Q: The target is a MerR family transcriptional regulator from Bacillota, possibly a single domain of it: MRVKQVAENLGISEHTIRYYDKAGLFPFVARDDNGYRDFSEDDLFWIEFIKCMRQTHMPVSQLKEVAELYDQGSATKSQRQAIFARHKENLLHQKALIEEGLATLENKFKILENE

The starting minibinder has 84 residues: GDDEKIKEIVKALRPYMSDSRLKRLERRLKSNPKLRKAFIDAGEESDDPGEKAFLLMFIFVEALFFGGFGFDGRRRRRRRRRRQ

Co-folded model of the target and the binder:
């Protein structure tokens, strides 16, 4: 499956897929005799995983680390778990900042009403 | 049944996967009883859809790379010679 077909199947741009390839997110994706990427059905699930992590603001550089650790094999399990645990902590921190901001706004509304 | 449980659990993945892609995932789970069981167990462990989506994606990706649940690990295409 070529980049154009992958883009159509996943609803993402060809530019985004080529960017992920240049960023090193596809070290295990096969190439054909002409050197073009030949994506399998399993590679599409990997791209959908990338899409999920990117929507939660995981940096592309961290996804590159994850891709390299998967390529190295099962011995990297603790390292992979640590990267995802750090991402979870970042998400929890962002959630706390949003909640703090909402509380600040609510308090400002109370002050304006109780003058 | 298990098919109905899976359909409910994978709804958590809708923000990240189209309906056609979710149907492919469901078909993959039908042919893989161990992965299907892991999905059901994960879906019953968490009530939060966002947390469920991350856990399911993690389980599925681990299976893609390490051959658990009937996968053969990393998928590789053989390089084709001009003649073989």
């Amino acid at each position: 499956m070529r980049v154009k077909q992958v883009a159509e199947n996943l609803g993402i741009s060809e530019h985004t897929i080529r960017y992920y390839d240049k960023a090193g997110l596809f070290p295990f994706v096969a190439r054909d005799d002409n050197g073009y990427r030949d994506f399998s059905e399993d590679d599409l699930f990997w791209i959908e995983f990338i899409k999920c992590m990117r929507q939660t603001h995981m940096p592309v550089s961290q996804l590159k680390e994850v891709a390299e650790l998967y390529d190295q094999g099962s011995a990297t399990k603790s390292q992979r778990q640590a990267i995802f645990a750090r991402h979870k902590e970042n998400l929890l921190h962002q959630k706390a900042l949003i909640e703090e901001g909402l509380a600040t706004l609510e308090n400002k509304f109370k002050i304006l009403e109780n003058e | 049944g298990d098919d109905e449980k899976i359909k409910e659990i994978v709804k958590a993945l809708r923000p990240y996967m189209s309906d056609s892609r979710l149907k492919r995932l469901e078909r993959r789970l039908k042919s893989n009883p161990k992965l299907r069981k892991a999905f059901i167990d994960a879906g019953e462990e968490s009530d939060d859809p966002g947390e469920k989506a991350f856990l399911l994606m993690f389980i599925f990706v681990e299976a893609l790379f390490f051959g658990g649940f009937g996968f053969d690990g990393r998928r590789r295409r053989r390089r084709r010679r001009r003649r073989q």

What is the site like?

A: It is mostly helical. The target offers aromatic side chains, including F28, F45, W46, F49, Y70 and F84, bordered by acidic E41, D42, D43 and E48. The binder meets them mainly with helices 2 and 4. All structures and binding effects here are computed, and none has been tested experimentally.

Q: The starting design is the first parent. In its helix 4, V61 touches the target's W46, F49 and Y70, and F65 touches F28, W46 and Y70. Would V61L+F65S be a step backward?

A: Yes, predicted binding worsens greatly, and no reliable pose emerges. Serine probably leaves the ring's aromatic neighbors uncovered, though this pair cannot separate the two substitutions.

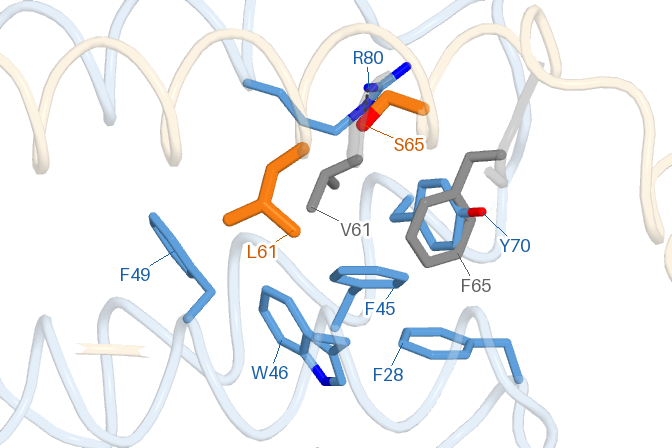
V61L+F65S near the target's F28, W46, F49 and Y70, with old side chains gray, new ones orange and target residues blue. These views use one predicted model apiece and draw its polar contacts as dashes; the text goes by what most predictions agree on, which may be fewer bonds.

Q: The binder's R21, in helix 2, lies against the target's L10, L44, F45 and E48 and forms salt bridges with E41 and E48. Loop residue F71 has no steady contact. Does R21M+F71H help or hurt?

A: Neither, in the prediction. M21 keeps the packing without the salt bridges, and H71 grazes the target's D42. The charge at 21 seems dispensable.

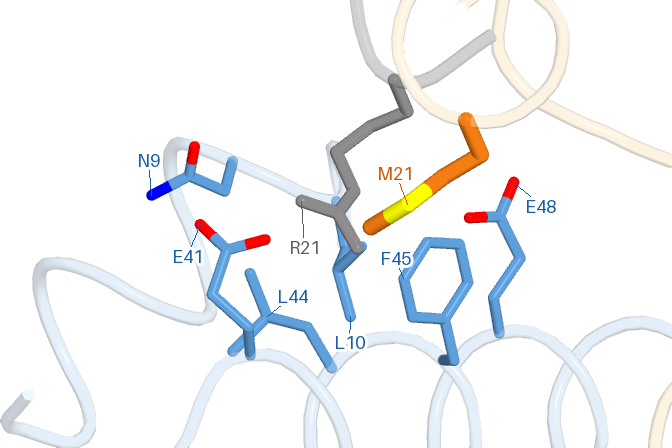
R21M among the target's L10, L44, F45 and E48.

Q: Further along helix 2, the binder's R28 pairs with the target's D42. Does R21W+R28K bind less or more avidly than the parent?

A: Less avidly, the model predicts. The pose shifts, W21 retains only the target's F45 and E48, and K28 rests on F45 instead of pairing with D42. The bulky indole may fit poorly, or the lost salt bridge may matter.

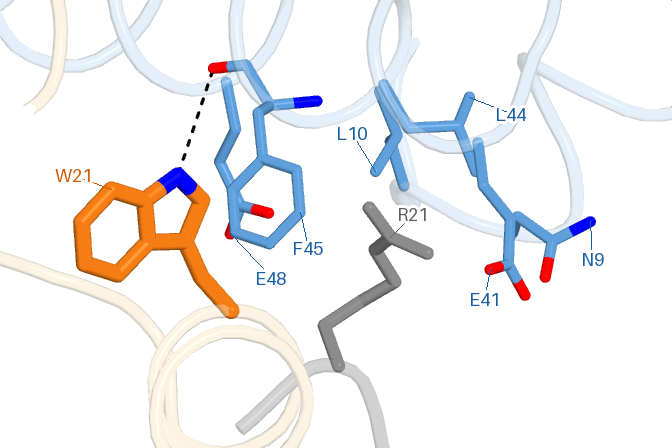
R21W beside the target's L10, L44, F45 and E48.

Q: The binder's L64 touches the target's D42, F65 sits among the aromatic rings, and R74, in helix 5, has no steady partner. Give me a call on L64H+F65E+R74Y: keep, cut, or indifferent?

A: Cut; predicted binding falls sharply, with no trustworthy pose. Burying a carboxylate among rings is costly, making F65E a suspect, although three residues change together.

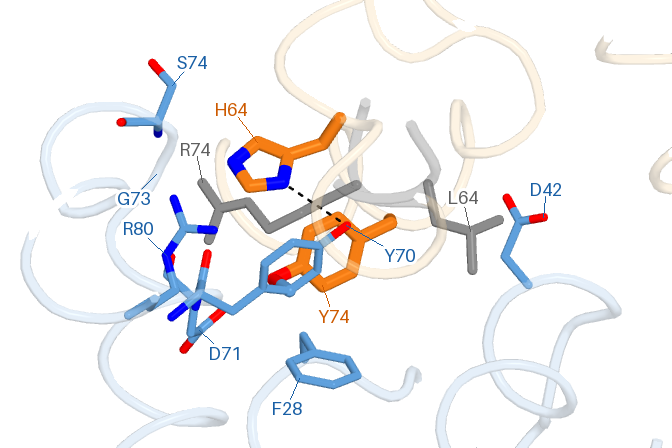
L64H and R74Y with the target's F28, D42, Y70 and D71.

Q: In helix 4, F60 touches the target's F45, V61 touches W46, F49 and Y70, and F66 touches Y70, G73, S74 and R80. Say what F60Y+V61L+F66T does to the interaction.

A: It tightens the modelled interaction, and this design becomes the parent. The pose shifts. Y60 stays on the target's F45, L61 adds F45 to valine's partners, and T66 keeps Y70 and S74. Leucine's longer reach may fill the aromatic patch better, but the credit is shared. Its presence here also points to F65S as the earlier problem.

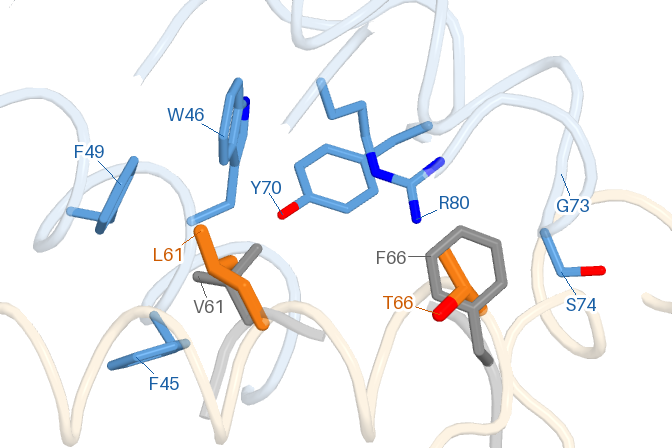
V61L+F66T with the target's F45, W46, F49, Y70 and S74.

Q: Now the binder's S20 grazes the target's E41, L61 spans the aromatic patch, and R76 bonds to S40 and D42. In the model, does S20N+L61I+R76L tighten or loosen the complex?

A: It loosens the modelled complex. N20 brushes the target's N9, I61 keeps leucine's partners, and L76 lies against D42 and D43 as the pose shifts. Replacing a salt bridge with a hydrocarbon beside acids may cost something, as may isoleucine's different branching.

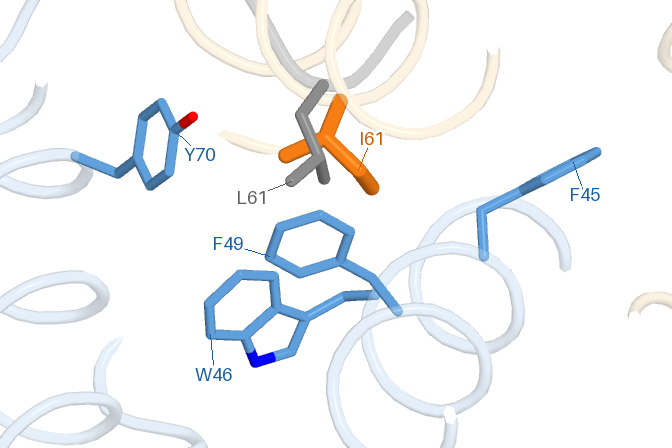
L61I against the target's F45, W46, F49 and Y70.

Q: The parent's R21 hydrogen-bonds to the target's N9, pairs with E41 and E48, and lies on L44 and F45. Its loop residue D72 has no steady contact. Would R21T+D72P be a step backward?

A: No, a predicted step forward, and both substitutions carry into the new parent. T21 touches and hydrogen-bonds to the target's E48, while the binder's F58 gains F49. P72 has no steady partner either. A compact side chain may seat helix 2 better, or proline may stiffen the loop.

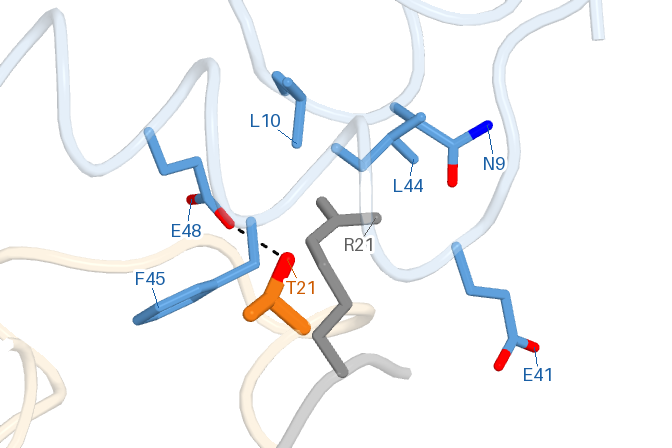
R21T near the target's E41, L44, F45 and E48.

Q: In this parent, R24 touches the target's E41, and R76 grazes A30. R74 rests on the target's F28, bonds to its backbone and pairs with D43. Does R24I+R74A+R76E help or hurt?

A: It hurts predicted binding. I24 touches the target's E41 and F45, A74 only brushes Y70, and E76 has no steady partner. Removing three arginines may weaken attraction to this acidic surface, but no single loss can be blamed.

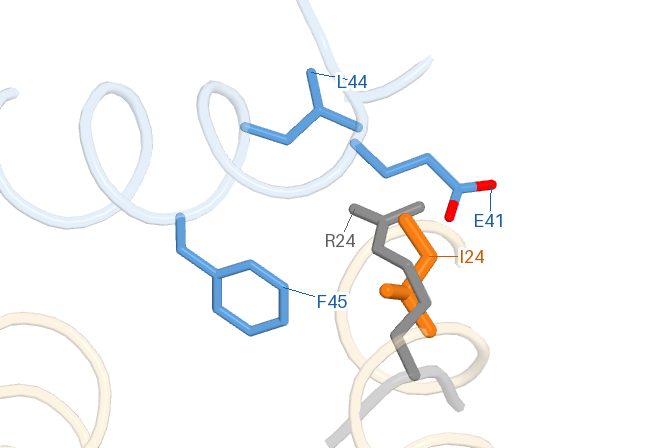
R24I beside the target's E41, L44 and F45.

Q: The binder's T21 bonds to the target's E48, Y60 lies on F45, and R78, in helix 5, has no steady contact. Is T21P+Y60W+R78N a less or more avid binder than the parent?

A: Less avid, by prediction. P21 touches the target's L10 and gives up the E48 bond, W60 stays on F45, and N78 remains unengaged. Proline lacks threonine's hydroxyl and may also distort helix 2.

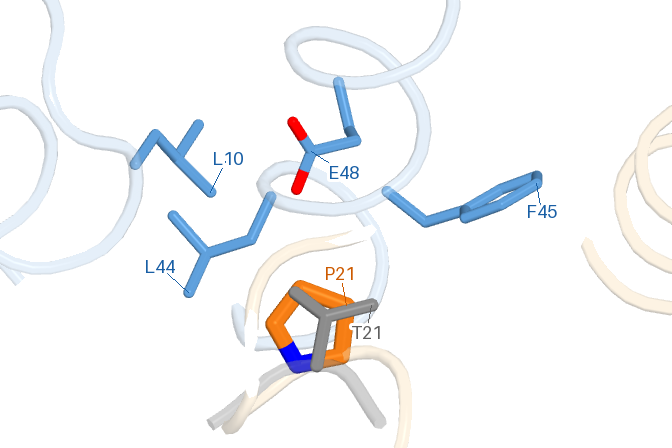
T21P with the target's L10, L44, F45 and E48.

Q: The binder's R24 touches the target's E41, and T66 touches Y70 and S74. Keep, cut, or indifferent on R24Y+T66S?

A: Cut; computed binding worsens. Y24 touches the target's E41 and hydrogen-bonds to D42, while S66 swaps its packing for a bond to R80. The new bonds apparently do not repay the lost charge or packing. Both designs that replace R24 fall behind, though neither isolates it.

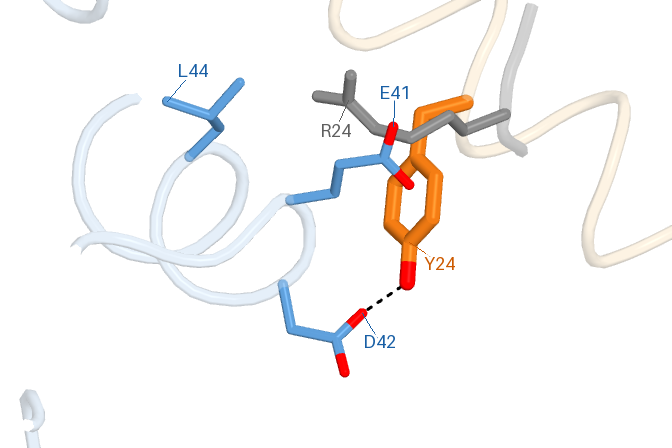
R24Y near the target's E41, D42 and L44.

Q: In helix 4, M57 touches the target's F45 and C52, E62 bonds to Y70 and R80, and F65 meets F28, W46 and Y70. What does M57Q+E62Y+F65M do to the interaction?

A: It greatly loosens the predicted interaction, leaving no dependable pose. A nonpolar contact turns polar, a salt bridge becomes impossible and a ring disappears. All three designs replacing F65 lose a credible pose, suggesting that its ring matters, though it never changes alone.

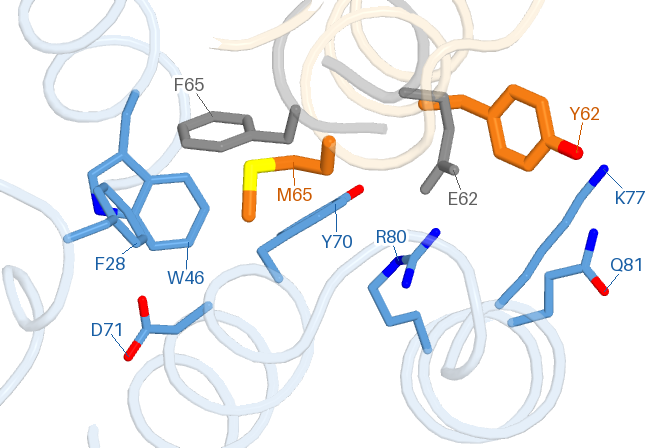
E62Y and F65M laid onto the parent's pose, with the target's F28, W46, Y70 and R80.

Q: The binder's Y60 and L64 both touch the target's F45, L64 also meets D42, and R78 is unengaged. Does Y60R+L64E+R78Y tighten or loosen the modelled complex?

A: It loosens it severely, and the model finds no convincing pose. Two charges replace nonpolar cover for the target's F45, and E64 would probably repel D42.

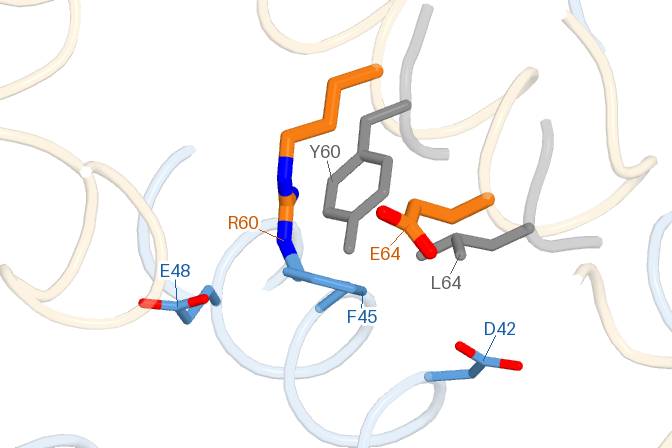
Y60R and L64E with the target's D42, F45 and E48.

Q: The binder's R28 pairs with the target's D42, and F58, in helix 4, touches F49 and F84. Would R28W+F58R be a step backward?

A: Yes, a large one in predicted binding. W28 only grazes the target's D42, and R58 keeps F84 but loses F49. Each swap looks mismatched: a ring faces an acid, and a charge enters a hydrophobic patch.

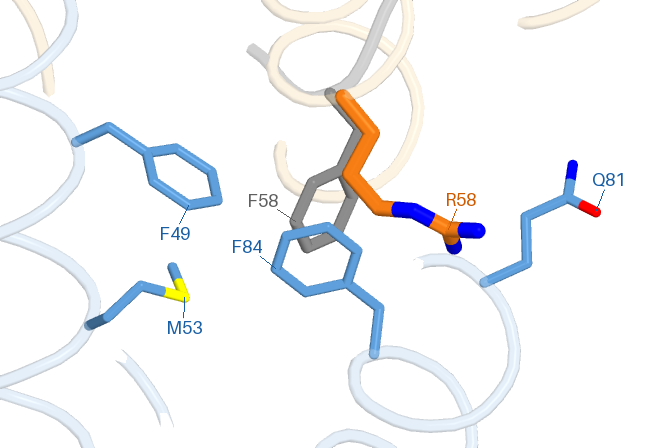
F58R among the target's F49, M53, Q81 and F84.

Q: With the binder's Y60 on the target's F45 and R78 lacking a steady partner, does Y60F+R78V help or hurt?

A: It hurts, according to the model. F60 still touches the target's F45, and V78 finds no partner. Elsewhere, the binder's F58 loses F49, and L61 and T66 lose Y70. The substituted residues' own contacts do not explain the decline.

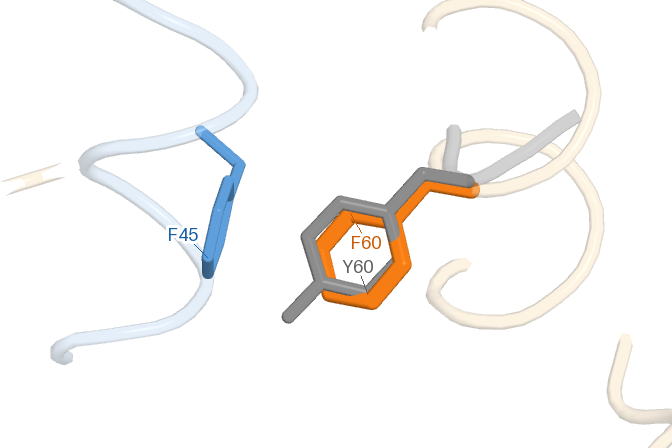
Y60F against the target's F45.

Q: Besides Y60 on the target's F45, the parent has R74 engaging F28 and D43. Does Y60P+R74K bind less or more avidly?

A: Far less avidly, in the prediction. P60 still touches the target's F45, and K74 keeps F28 and D43 but loses the backbone bond. The pose shifts, and the binder's M17, M57 and L61 all leave F45. Proline plausibly disrupts helix 4, which carries much of the interface.

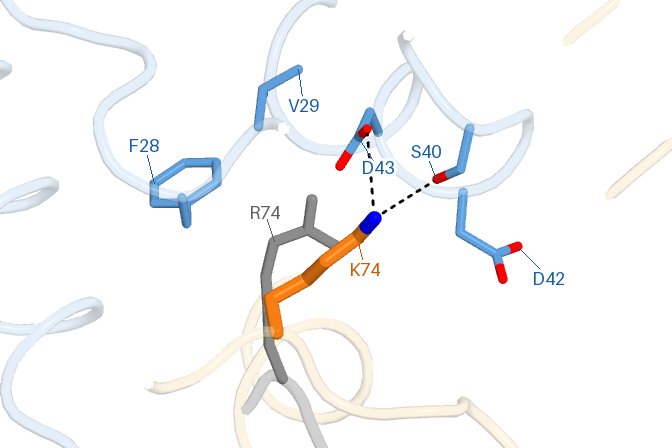
R74K near the target's F28, D42 and D43.

Q: The binder's loop residue S18 bonds to the target's E48 through both backbone and side chain, and R74 engages F28 and D43. What is your call on S18T+R74E?

A: Indifferent; predicted binding is flat. T18 keeps the backbone bond and adds the target's L10. E74 loses arginine's contacts and sits near the like-charged D42. Unless T18 compensates, R74 contributes less than its contacts suggest, which strengthens the suspicion against Y60P.

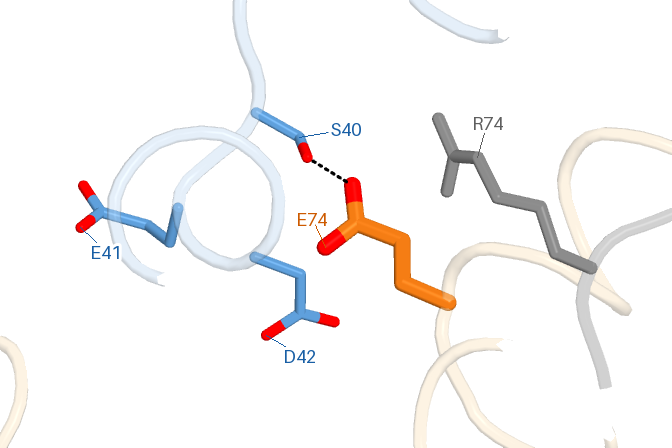
R74E near the target's S40, E41 and D42, with the parent laid onto the new pose.

Q: The binder's S20, in helix 2, hydrogen-bonds to the target's N9, and R76 grazes A30. Say what S20I+R76E does to the interaction.

A: It tightens the predicted interaction, and both substitutions are kept. I20 nestles against the target's N9, E41 and L44, while E76 has no steady contact. The binder's T21 gains L44, R77 pairs with D42, and R78 bonds to the backbone of the target's F28. Added packing at 20 is a plausible cause, though E76 may help rearrange neighboring arginines.

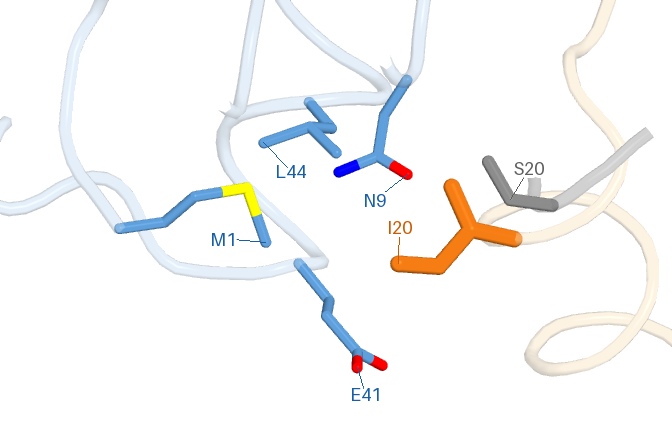
S20I with the target's N9, E41 and L44.

Q: Which design is best overall?

A: This last one, predicted to bind far better than the start, with a confidently modelled interface. It carries S20I+R21T+F60Y+V61L+F66T+D72P+R76E.

Its sequence is: GDDEKIKEIVKALRPYMSDITLKRLERRLKSNPKLRKAFIDAGEESDDPGEKAFLLMFIYLEALFTGGFGFPGRRERRRRRRRQ

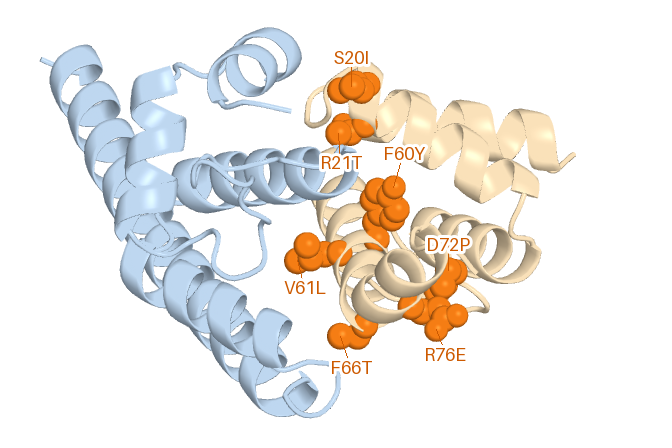
The final complex, with the target pale blue, the binder pale orange and side chains that differ from the start as orange spheres.

Q: What does this target want from a binder?

A: The predictions favor an intact helix 4 with a largely hydrophobic face. The binder's F65 covers the target's F28, W46 and Y70, and L61 spans F45, W46, F49 and Y70. M57, Y60 and L64 surround the target's F45, while F54 meets C52 and M53, and F58 meets F49 and F84. At the edge, the binder's E62 bonds to Y70 and R80, and a small T66 suffices.

Around helix 2, they favor a nonpolar side chain at 20 against the target's L44, hydrogen bonds from S18 and T21 to E48, and arginines at 24 and 28 facing E41 and D42. Positive charge appears optional at 21, 74 and 76.

They disfavor replacing F65, introducing charges at 58, 60 or 64, placing proline in helices 2 or 4, and putting tryptophan at 21 or 28. Every substitution comes with others, so these preferences for individual positions remain inferences.